The binder covers a patch of loops, strands and a short stretch of helix on UPF0235 protein BW33_00218 from Pseudomonadota, where basic side chains lie beside polar and nonpolar ones. It is an antibody Fv, and each step tests mutations against the baseline, the best design so far. All structures and changes in binding are computed, with no measurement to confirm them.

Target sequence: MSWFRWDGDDLILECHLQPAARSDDFAGLHGDRLKIRLTAPPVEGKANAYLMGFLAKAFGVSKSQVSLLSGELNRQKRVKICSPKKLPELPDLARPV

Starting design: VH: EVQLVESGGGLVQPGGSLRLSCAASGFTFSNYYMHWVRQAPGKGLEWVARILPSDGDTRYADSVKGRFTISADTSKNTAYLQMNSLRAEDTAVYYCSRGLGGWIEVLDVWGQGTLVTVSS VL: DIQMTQSPSSLSASVGDRVTITCRASQDIDDELAWYQQKPGKAPKLLIYSADRLQSGVPSRFSGSRSGTDFTLTISSLQPEDFATYYCQQDDGYPLTFGQGTKVEIK

Co-folded model of the target and the binder:
Amino acid sequence: MSWFRWDGDDLILECHLQPAARSDDFAGLHGDRLKIRLTAPPVEGKANAYLMGFLAKAFGVSKSQVSLLSGELNRQKRVKICSPKKLPELPDLARPV
Amino acid sequence: EVQLVESGGGLVQPGGSLRLSCAASGFTFSNYYMHWVRQAPGKGLEWVARILPSDGDTRYADSVKGRFTISADTSKNTAYLQMNSLRAEDTAVYYCSRGLGGWIEVLDVWGQGTLVTVSS
Amino acid sequence: DIQMTQSPSSLSASVGDRVTITCRASQDIDDELAWYQQKPGKAPKLLIYSADRLQSGVPSRFSGSRSGTDFTLTISSLQPEDFATYYCQQDDGYPLTFGQGTKVEIK
């Protein structure tokens, strides 16, 4: 399985989150998911908002272009990024041909 | 105040089935990972399975995939482990455990354990 | 699977001694490492999570540290109630895996 897919111009990510980490960054692949470290403490949904902000910055979009498709309370999350303006350097990630 | 109580252990023959229950109280059940961890007599700990009750997401150890099913009933605040095609190596005390919360899966609260013996 | 190699398998120490238990992961697991204490006939108890974070209610003589894939549990001044078996566990990847355990005996 792939950690990402394109839905038209939108990017769908399968993510594995580590909260309360020492840095905010991408940590490579973790099984068939992209591991993401977040410094945010895992308190009452604040970590979700923090994740949306991190992804928005990384993909060059506004927070309103990042939505959580599944995993509200789960470290396993599916996230949609509407029309990403830039792609970080991540395994096999490229725009569709 | 936070409690987990396992039940359903017992003696069963190889190839048999058994269903373990874990009754939870003192917390919002659907918000926490629920795990099963087993310990064979005189041996170390082995993680078996976990579920997040709010979304039904499940994960299993390779040794039990296809034979065991973890589930949860949020109306009863209870997690279950359905164990089919039991083998002698499944003999263990089975602990129910709750994740710490906030996406952290470490095992914060543990029940007392229930013994499963698989023997002819 | 991520293998956790724990050492030593057992040790004996006197009350007041500094005790160190190590755990090595077979691959990078970031800080996603927990330590548990288990007394005979009892369920395990969480001591440390995220490599170095002390669980609520756990005495401050317990601490954790990380160097790369090597993790250490330290008891700064061993007490009689610290007689137990200690386990590390990674929660970075599935299956979640435990070390083999370290039995601590009080002389």

Numbering runs sequentially along each chain. Binder residues are marked heavy or light; the rest belong to the target.

## Heavy 33

What does tryptophan in place of heavy Tyr33 do? Predicted affinity decreases sharply. In CDR-H1, the tyrosine hydrogen-bonds to Asn74 and the backbone of Arg75. The variant cannot be placed reliably, but a larger ring lacking the hydroxyl probably fits this polar spot poorly.

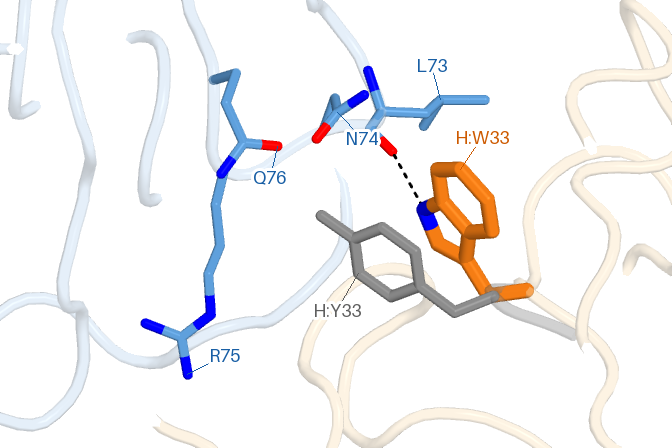
Tryptophan in place of heavy Tyr33 near Asn74 and Arg75, with the old side chain gray, the new one orange and target residues blue. Here and below, any dashes link polar atoms that lie close in one sampled model; some don't hold up in repeat predictions, and the text doesn't count them.

## Heavy 59

How about phenylalanine in place of heavy Arg59? Predicted affinity is far lower. This CDR-H2 arginine sits near the like-charged Arg33, so removing it might seem helpful. No dependable pose emerges, and the contacts leave the loss unexplained.

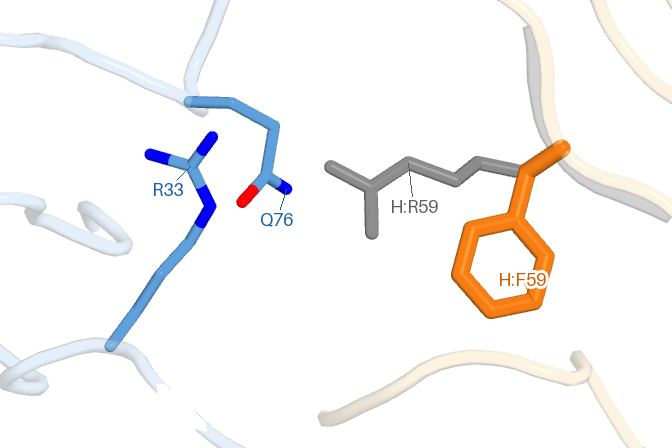
Phenylalanine in place of heavy Arg59, laid onto the earlier pose near Arg33 and Gln76.

## Light 52

What follows from tryptophan in place of light Asp52? The mutation is expected to enhance affinity and joins the baseline. The CDR-L2 aspartate has no lasting contact, whereas tryptophan rests against Arg22, plausibly because a broad aromatic face suits arginine's flat, charged end. Heavy Asn31 also gains a hydrogen bond to Glu44.

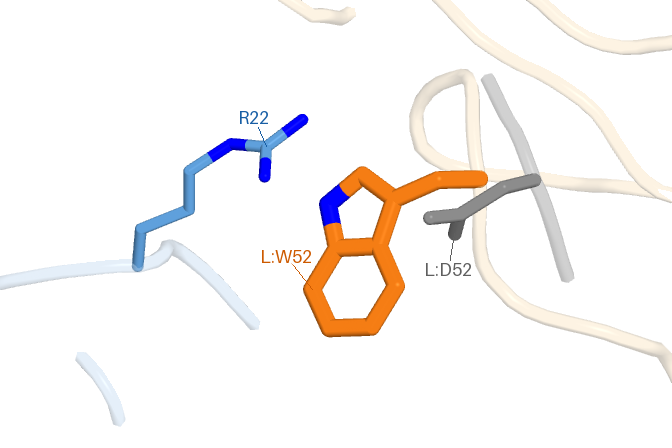
Tryptophan in place of light Asp52, beside Arg22.

## Heavy 104

Can CDR-H3 take glutamate in place of heavy Ile104? Predicted affinity decreases greatly. Isoleucine nestles against Pro19 and Pro42, while glutamate lies against Arg75 instead, and several heavy-chain contacts with Asn74 and Arg75 disappear. A charge seems ill suited to the nonpolar proline rings.

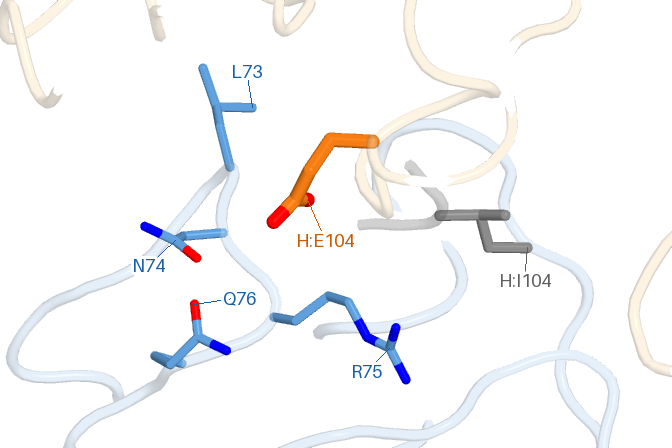
Glutamate in place of heavy Ile104 near Asn74 and Arg75, with the old binder laid onto the new pose.

## Heavy 52 and light 53

What happens with isoleucine in place of heavy Leu52 and glycine in place of light Arg53? The pair is predicted to diminish binding severely. The leucine touches Leu73 and Asn74, and the arginine hydrogen-bonds to the backbone of Ala20. With the variant's pose uncertain, either altered branching or the missing side chain could be responsible.

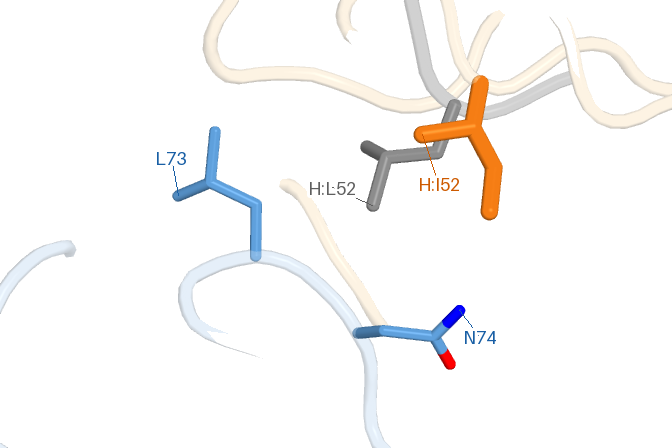
Isoleucine in place of heavy Leu52, near Leu73 and Asn74.

## Heavy 33 and 102

And isoleucine in place of heavy Tyr33, with arginine in place of heavy Gly102? Predicted affinity is lower. The CDR-H3 arginine reaches Glu44 and Leu73, where glycine only grazed Pro19 and Pro42. Isoleucine, however, cannot make the tyrosine's hydrogen bonds, and their loss may outweigh the added packing.

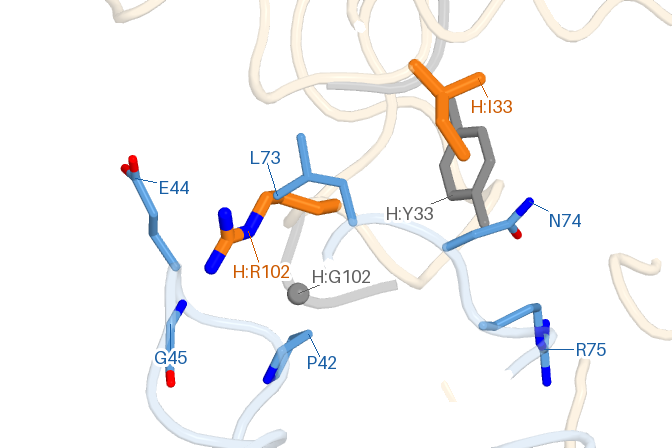
Arginine in place of heavy Gly102 and isoleucine in place of heavy Tyr33, near Glu44, Leu73 and Asn74.

## Heavy 104 and light 32

How does the design fare with proline in place of heavy Ile104 and glycine in place of light Glu32? Predicted affinity decreases. The pose shifts, with proline meeting Asn74 and Arg75 rather than Pro19 and Pro42. In CDR-L1, glycine gives up the glutamate's salt bridges to Lys35 and Arg75. Either loss could matter.

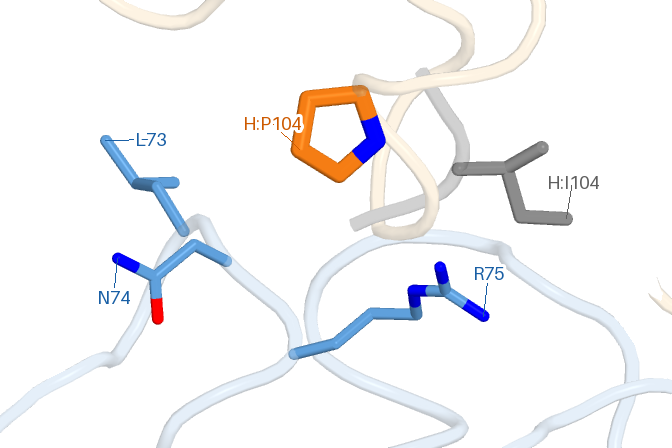
Proline in place of heavy Ile104 near Asn74 and Arg75, with the old binder laid onto the new pose.

## Light 92

What about tyrosine in place of light Asp92? Predicted affinity is essentially unchanged, so the baseline stands. This CDR-L3 position keeps its backbone hydrogen bond to His30, while packing on that histidine may offset the lost side-chain hydrogen bond and Lys35 salt bridge.

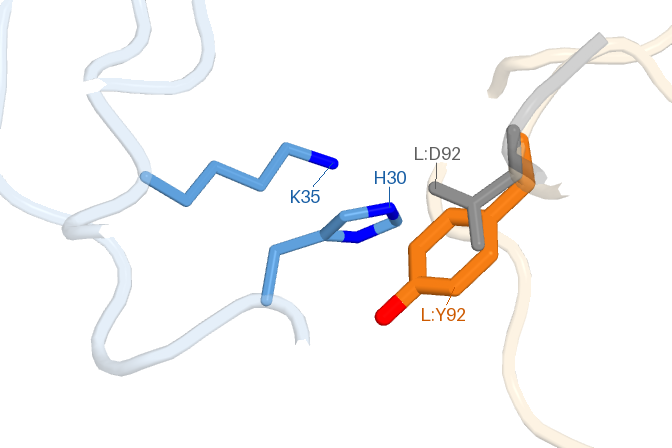
Tyrosine in place of light Asp92, beside His30 and Lys35.

## Heavy 104 and light 91

Where do valine in place of heavy Ile104 and glutamine in place of light Asp91 lead? Predicted affinity stays about level, and neither is kept. Valine still covers Pro19 and Pro42, and the CDR-L3 bond to Arg75 uses the binder's backbone, which glutamine preserves. Some heavy-chain contacts with Asn74 and Arg75 lapse without evident cost.

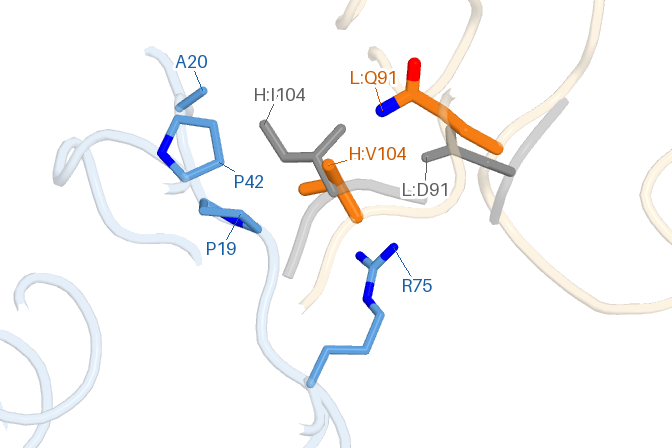
Valine in place of heavy Ile104 and glutamine in place of light Asp91, near Pro19, Pro42 and Arg75.

## Light 53

What is the effect of phenylalanine in place of light Arg53? It is expected to reduce affinity. In CDR-L2, arginine leans on Ala20 and hydrogen-bonds to its backbone, but the ring only brushes it. That bond apparently goes with nothing to replace it.

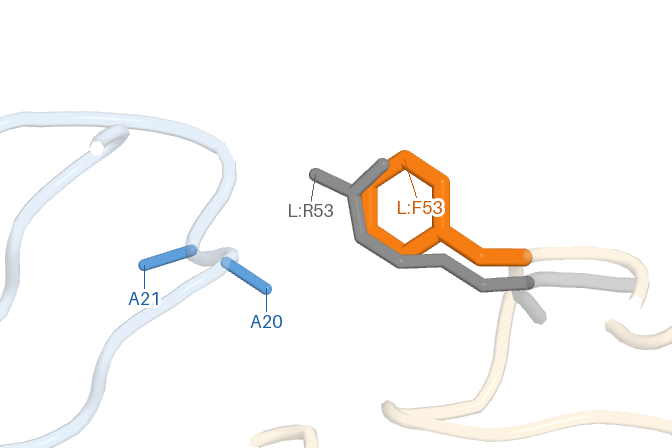
Phenylalanine in place of light Arg53, near Ala20 and Ala21.

## Heavy 55 and light 31

What comes of isoleucine in place of heavy Asp55 and tyrosine in place of light Asp31? Predicted affinity is much lower. The heavy aspartate hydrogen-bonds to Asn74, and the light one forms a salt bridge with Arg22. No trustworthy pose results, but removing both carboxylates probably costs polar contacts on both chains.

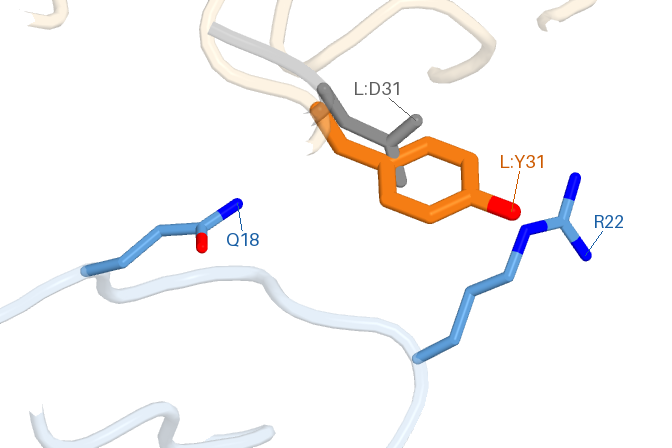
Tyrosine in place of light Asp31, near Gln18 and Arg22.

## Heavy 52

Does CDR-H2 accept tyrosine in place of heavy Leu52? Predicted affinity decreases steeply. Tyrosine keeps the leucine's contact with Leu73 but not Asn74, and heavy Asp55 and Asp57 both lose their hydrogen bonds to Asn74. The ring may disturb a closely fitted polar cluster.

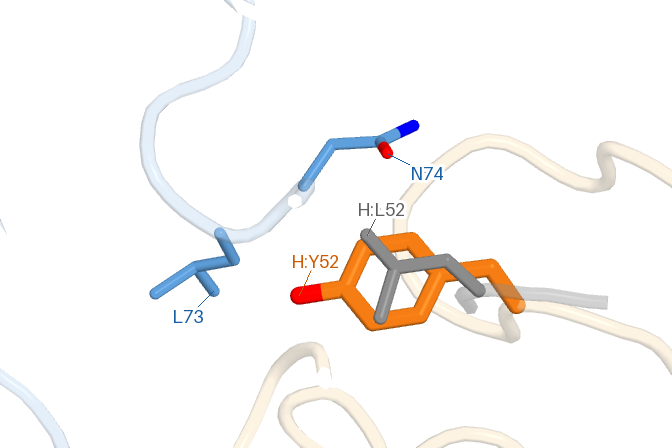
Tyrosine in place of heavy Leu52, beside Leu73 and Asn74.

## Heavy 57 and light 92

What if we put asparagine in place of heavy Asp57 and glutamate in place of light Asp92? Together they are predicted to diminish binding. Glutamate retains the bonds to His30 and Lys35. The neutral asparagine loses hold of Asn74, as does heavy Asp55, making CDR-H2 the likelier source of the drop.

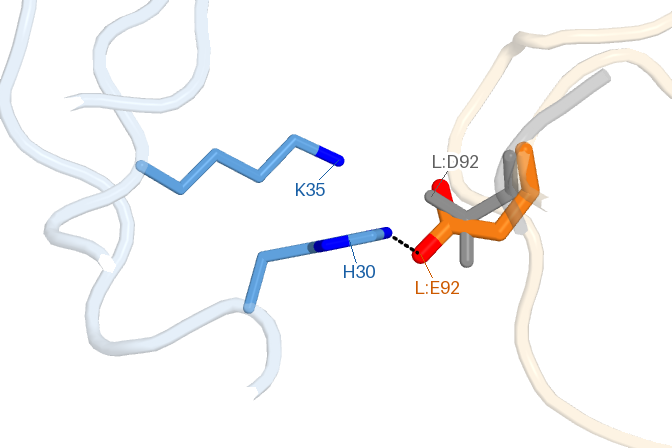
Glutamate in place of light Asp92, near His30 and Lys35.

## Heavy 101 and light 49

How do isoleucine in place of heavy Gly101 and arginine in place of light Tyr49 perform? Predicted affinity is far lower. The CDR-H3 glycine and framework tyrosine each just skim Pro42, and the variant has no convincing pose. Crowding is conceivable, but such slight contacts explain little.

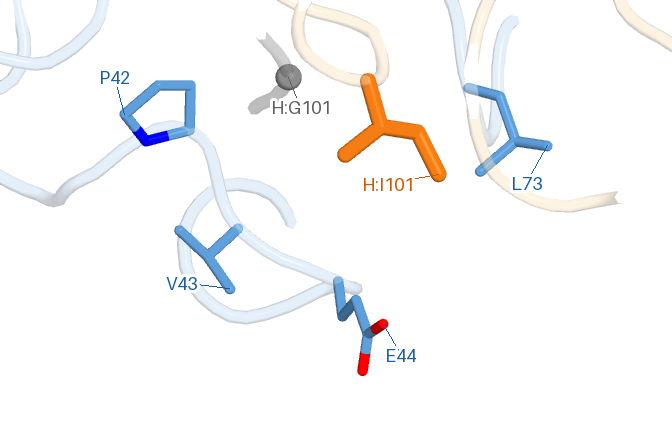
Isoleucine in place of heavy Gly101, near Pro42, Val43 and Glu44.

## Heavy 104 and light 53

What results from methionine in place of heavy Ile104 and isoleucine in place of light Arg53? Predicted affinity increases, and both enter the baseline. Flexible, nonpolar methionine keeps Pro19 and Pro42 and adds Ala20, while heavy Leu100 and light Tyr49 settle against Pro42. Isoleucine forfeits the arginine's hydrogen bond and scarcely reaches Ala20. Wider packing may compensate, though neither mutation is tested alone.

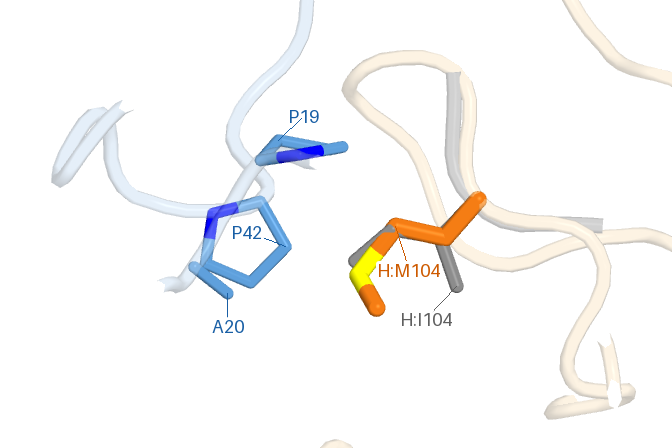
Methionine in place of heavy Ile104, beside Pro19, Ala20 and Pro42.

## Heavy 99 and 102

How does CDR-H3 respond to isoleucine in place of heavy Gly99 and proline in place of heavy Gly102? Predicted affinity hardly moves, leaving the baseline as it is. Heavy 99 makes no consistent contact either way. Proline presses on Pro42, Val43 and Glu44, which glycine only grazed, but losses at Asn74 and Arg75 may cancel the gain.

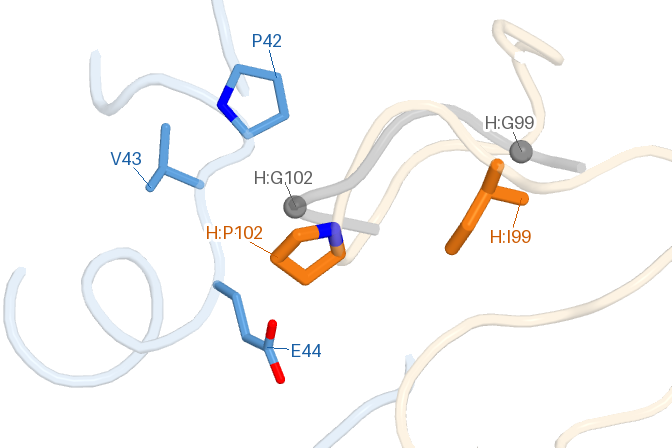
Proline in place of heavy Gly102 and isoleucine in place of heavy Gly99, near Pro42, Val43 and Glu44.

## Heavy 33 and light 92

What about phenylalanine in place of heavy Tyr33, with glutamate in place of light Asp92? The combination is expected to reduce affinity greatly. Glutamate again holds His30 and Lys35. Phenylalanine lies against Asn74 but makes neither of the tyrosine's hydrogen bonds, pointing to the missing hydroxyl as the probable cause.

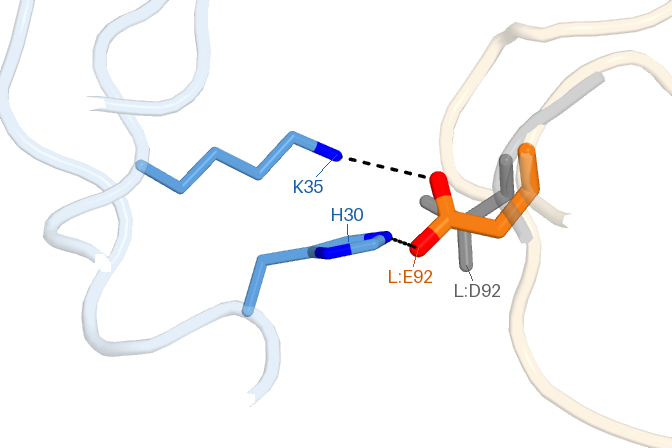
Glutamate in place of light Asp92, with His30 and Lys35.

## The resulting design

The best design carries tryptophan in place of light Asp52, methionine in place of heavy Ile104 and isoleucine in place of light Arg53. Its predicted affinity is far higher than the starting design's, and its modelled interface is moderately confident.

Final sequence: VH: EVQLVESGGGLVQPGGSLRLSCAASGFTFSNYYMHWVRQAPGKGLEWVARILPSDGDTRYADSVKGRFTISADTSKNTAYLQMNSLRAEDTAVYYCSRGLGGWMEVLDVWGQGTLVTVSS VL: DIQMTQSPSSLSASVGDRVTITCRASQDIDDELAWYQQKPGKAPKLLIYSAWILQSGVPSRFSGSRSGTDFTLTISSLQPEDFATYYCQQDDGYPLTFGQGTKVEIK

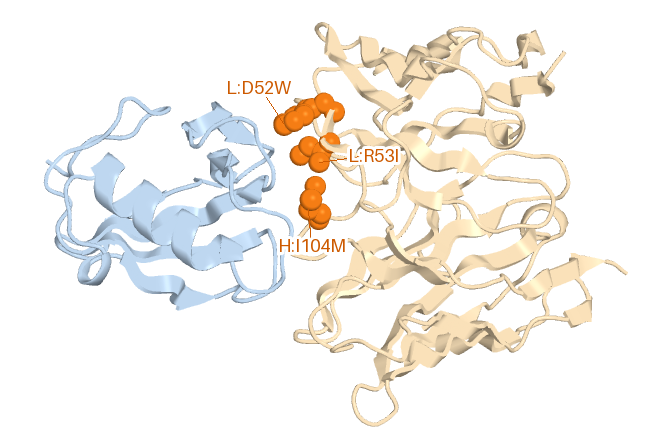
The whole final complex, with the target pale blue, the binder pale orange and mutated side chains as orange spheres.

## What the target wants

Around Asn74 and Arg75, the predictions favor a precise arrangement: tyrosine at heavy 33, leucine at heavy 52 and aspartates at heavy 55 and 57. Heavy Trp103, never mutated, packs broadly from Leu17 and Pro19 to Leu38 and Lys77. Pro19, Ala20 and Pro42 appear to suit a nonpolar side chain at heavy 104, with methionine in the best combination.

On the light chain, the modelled interface pairs acids at positions 30 to 32 with Arg22, Lys35, Arg37 and Arg75, and favors tryptophan at 52 against Arg22. Light 92 tolerates tyrosine. The predictions argue against removing the heavy Tyr33 hydroxyl, putting tyrosine at heavy 52 or glutamate at heavy 104, and introducing phenylalanine at heavy 59 or light 53.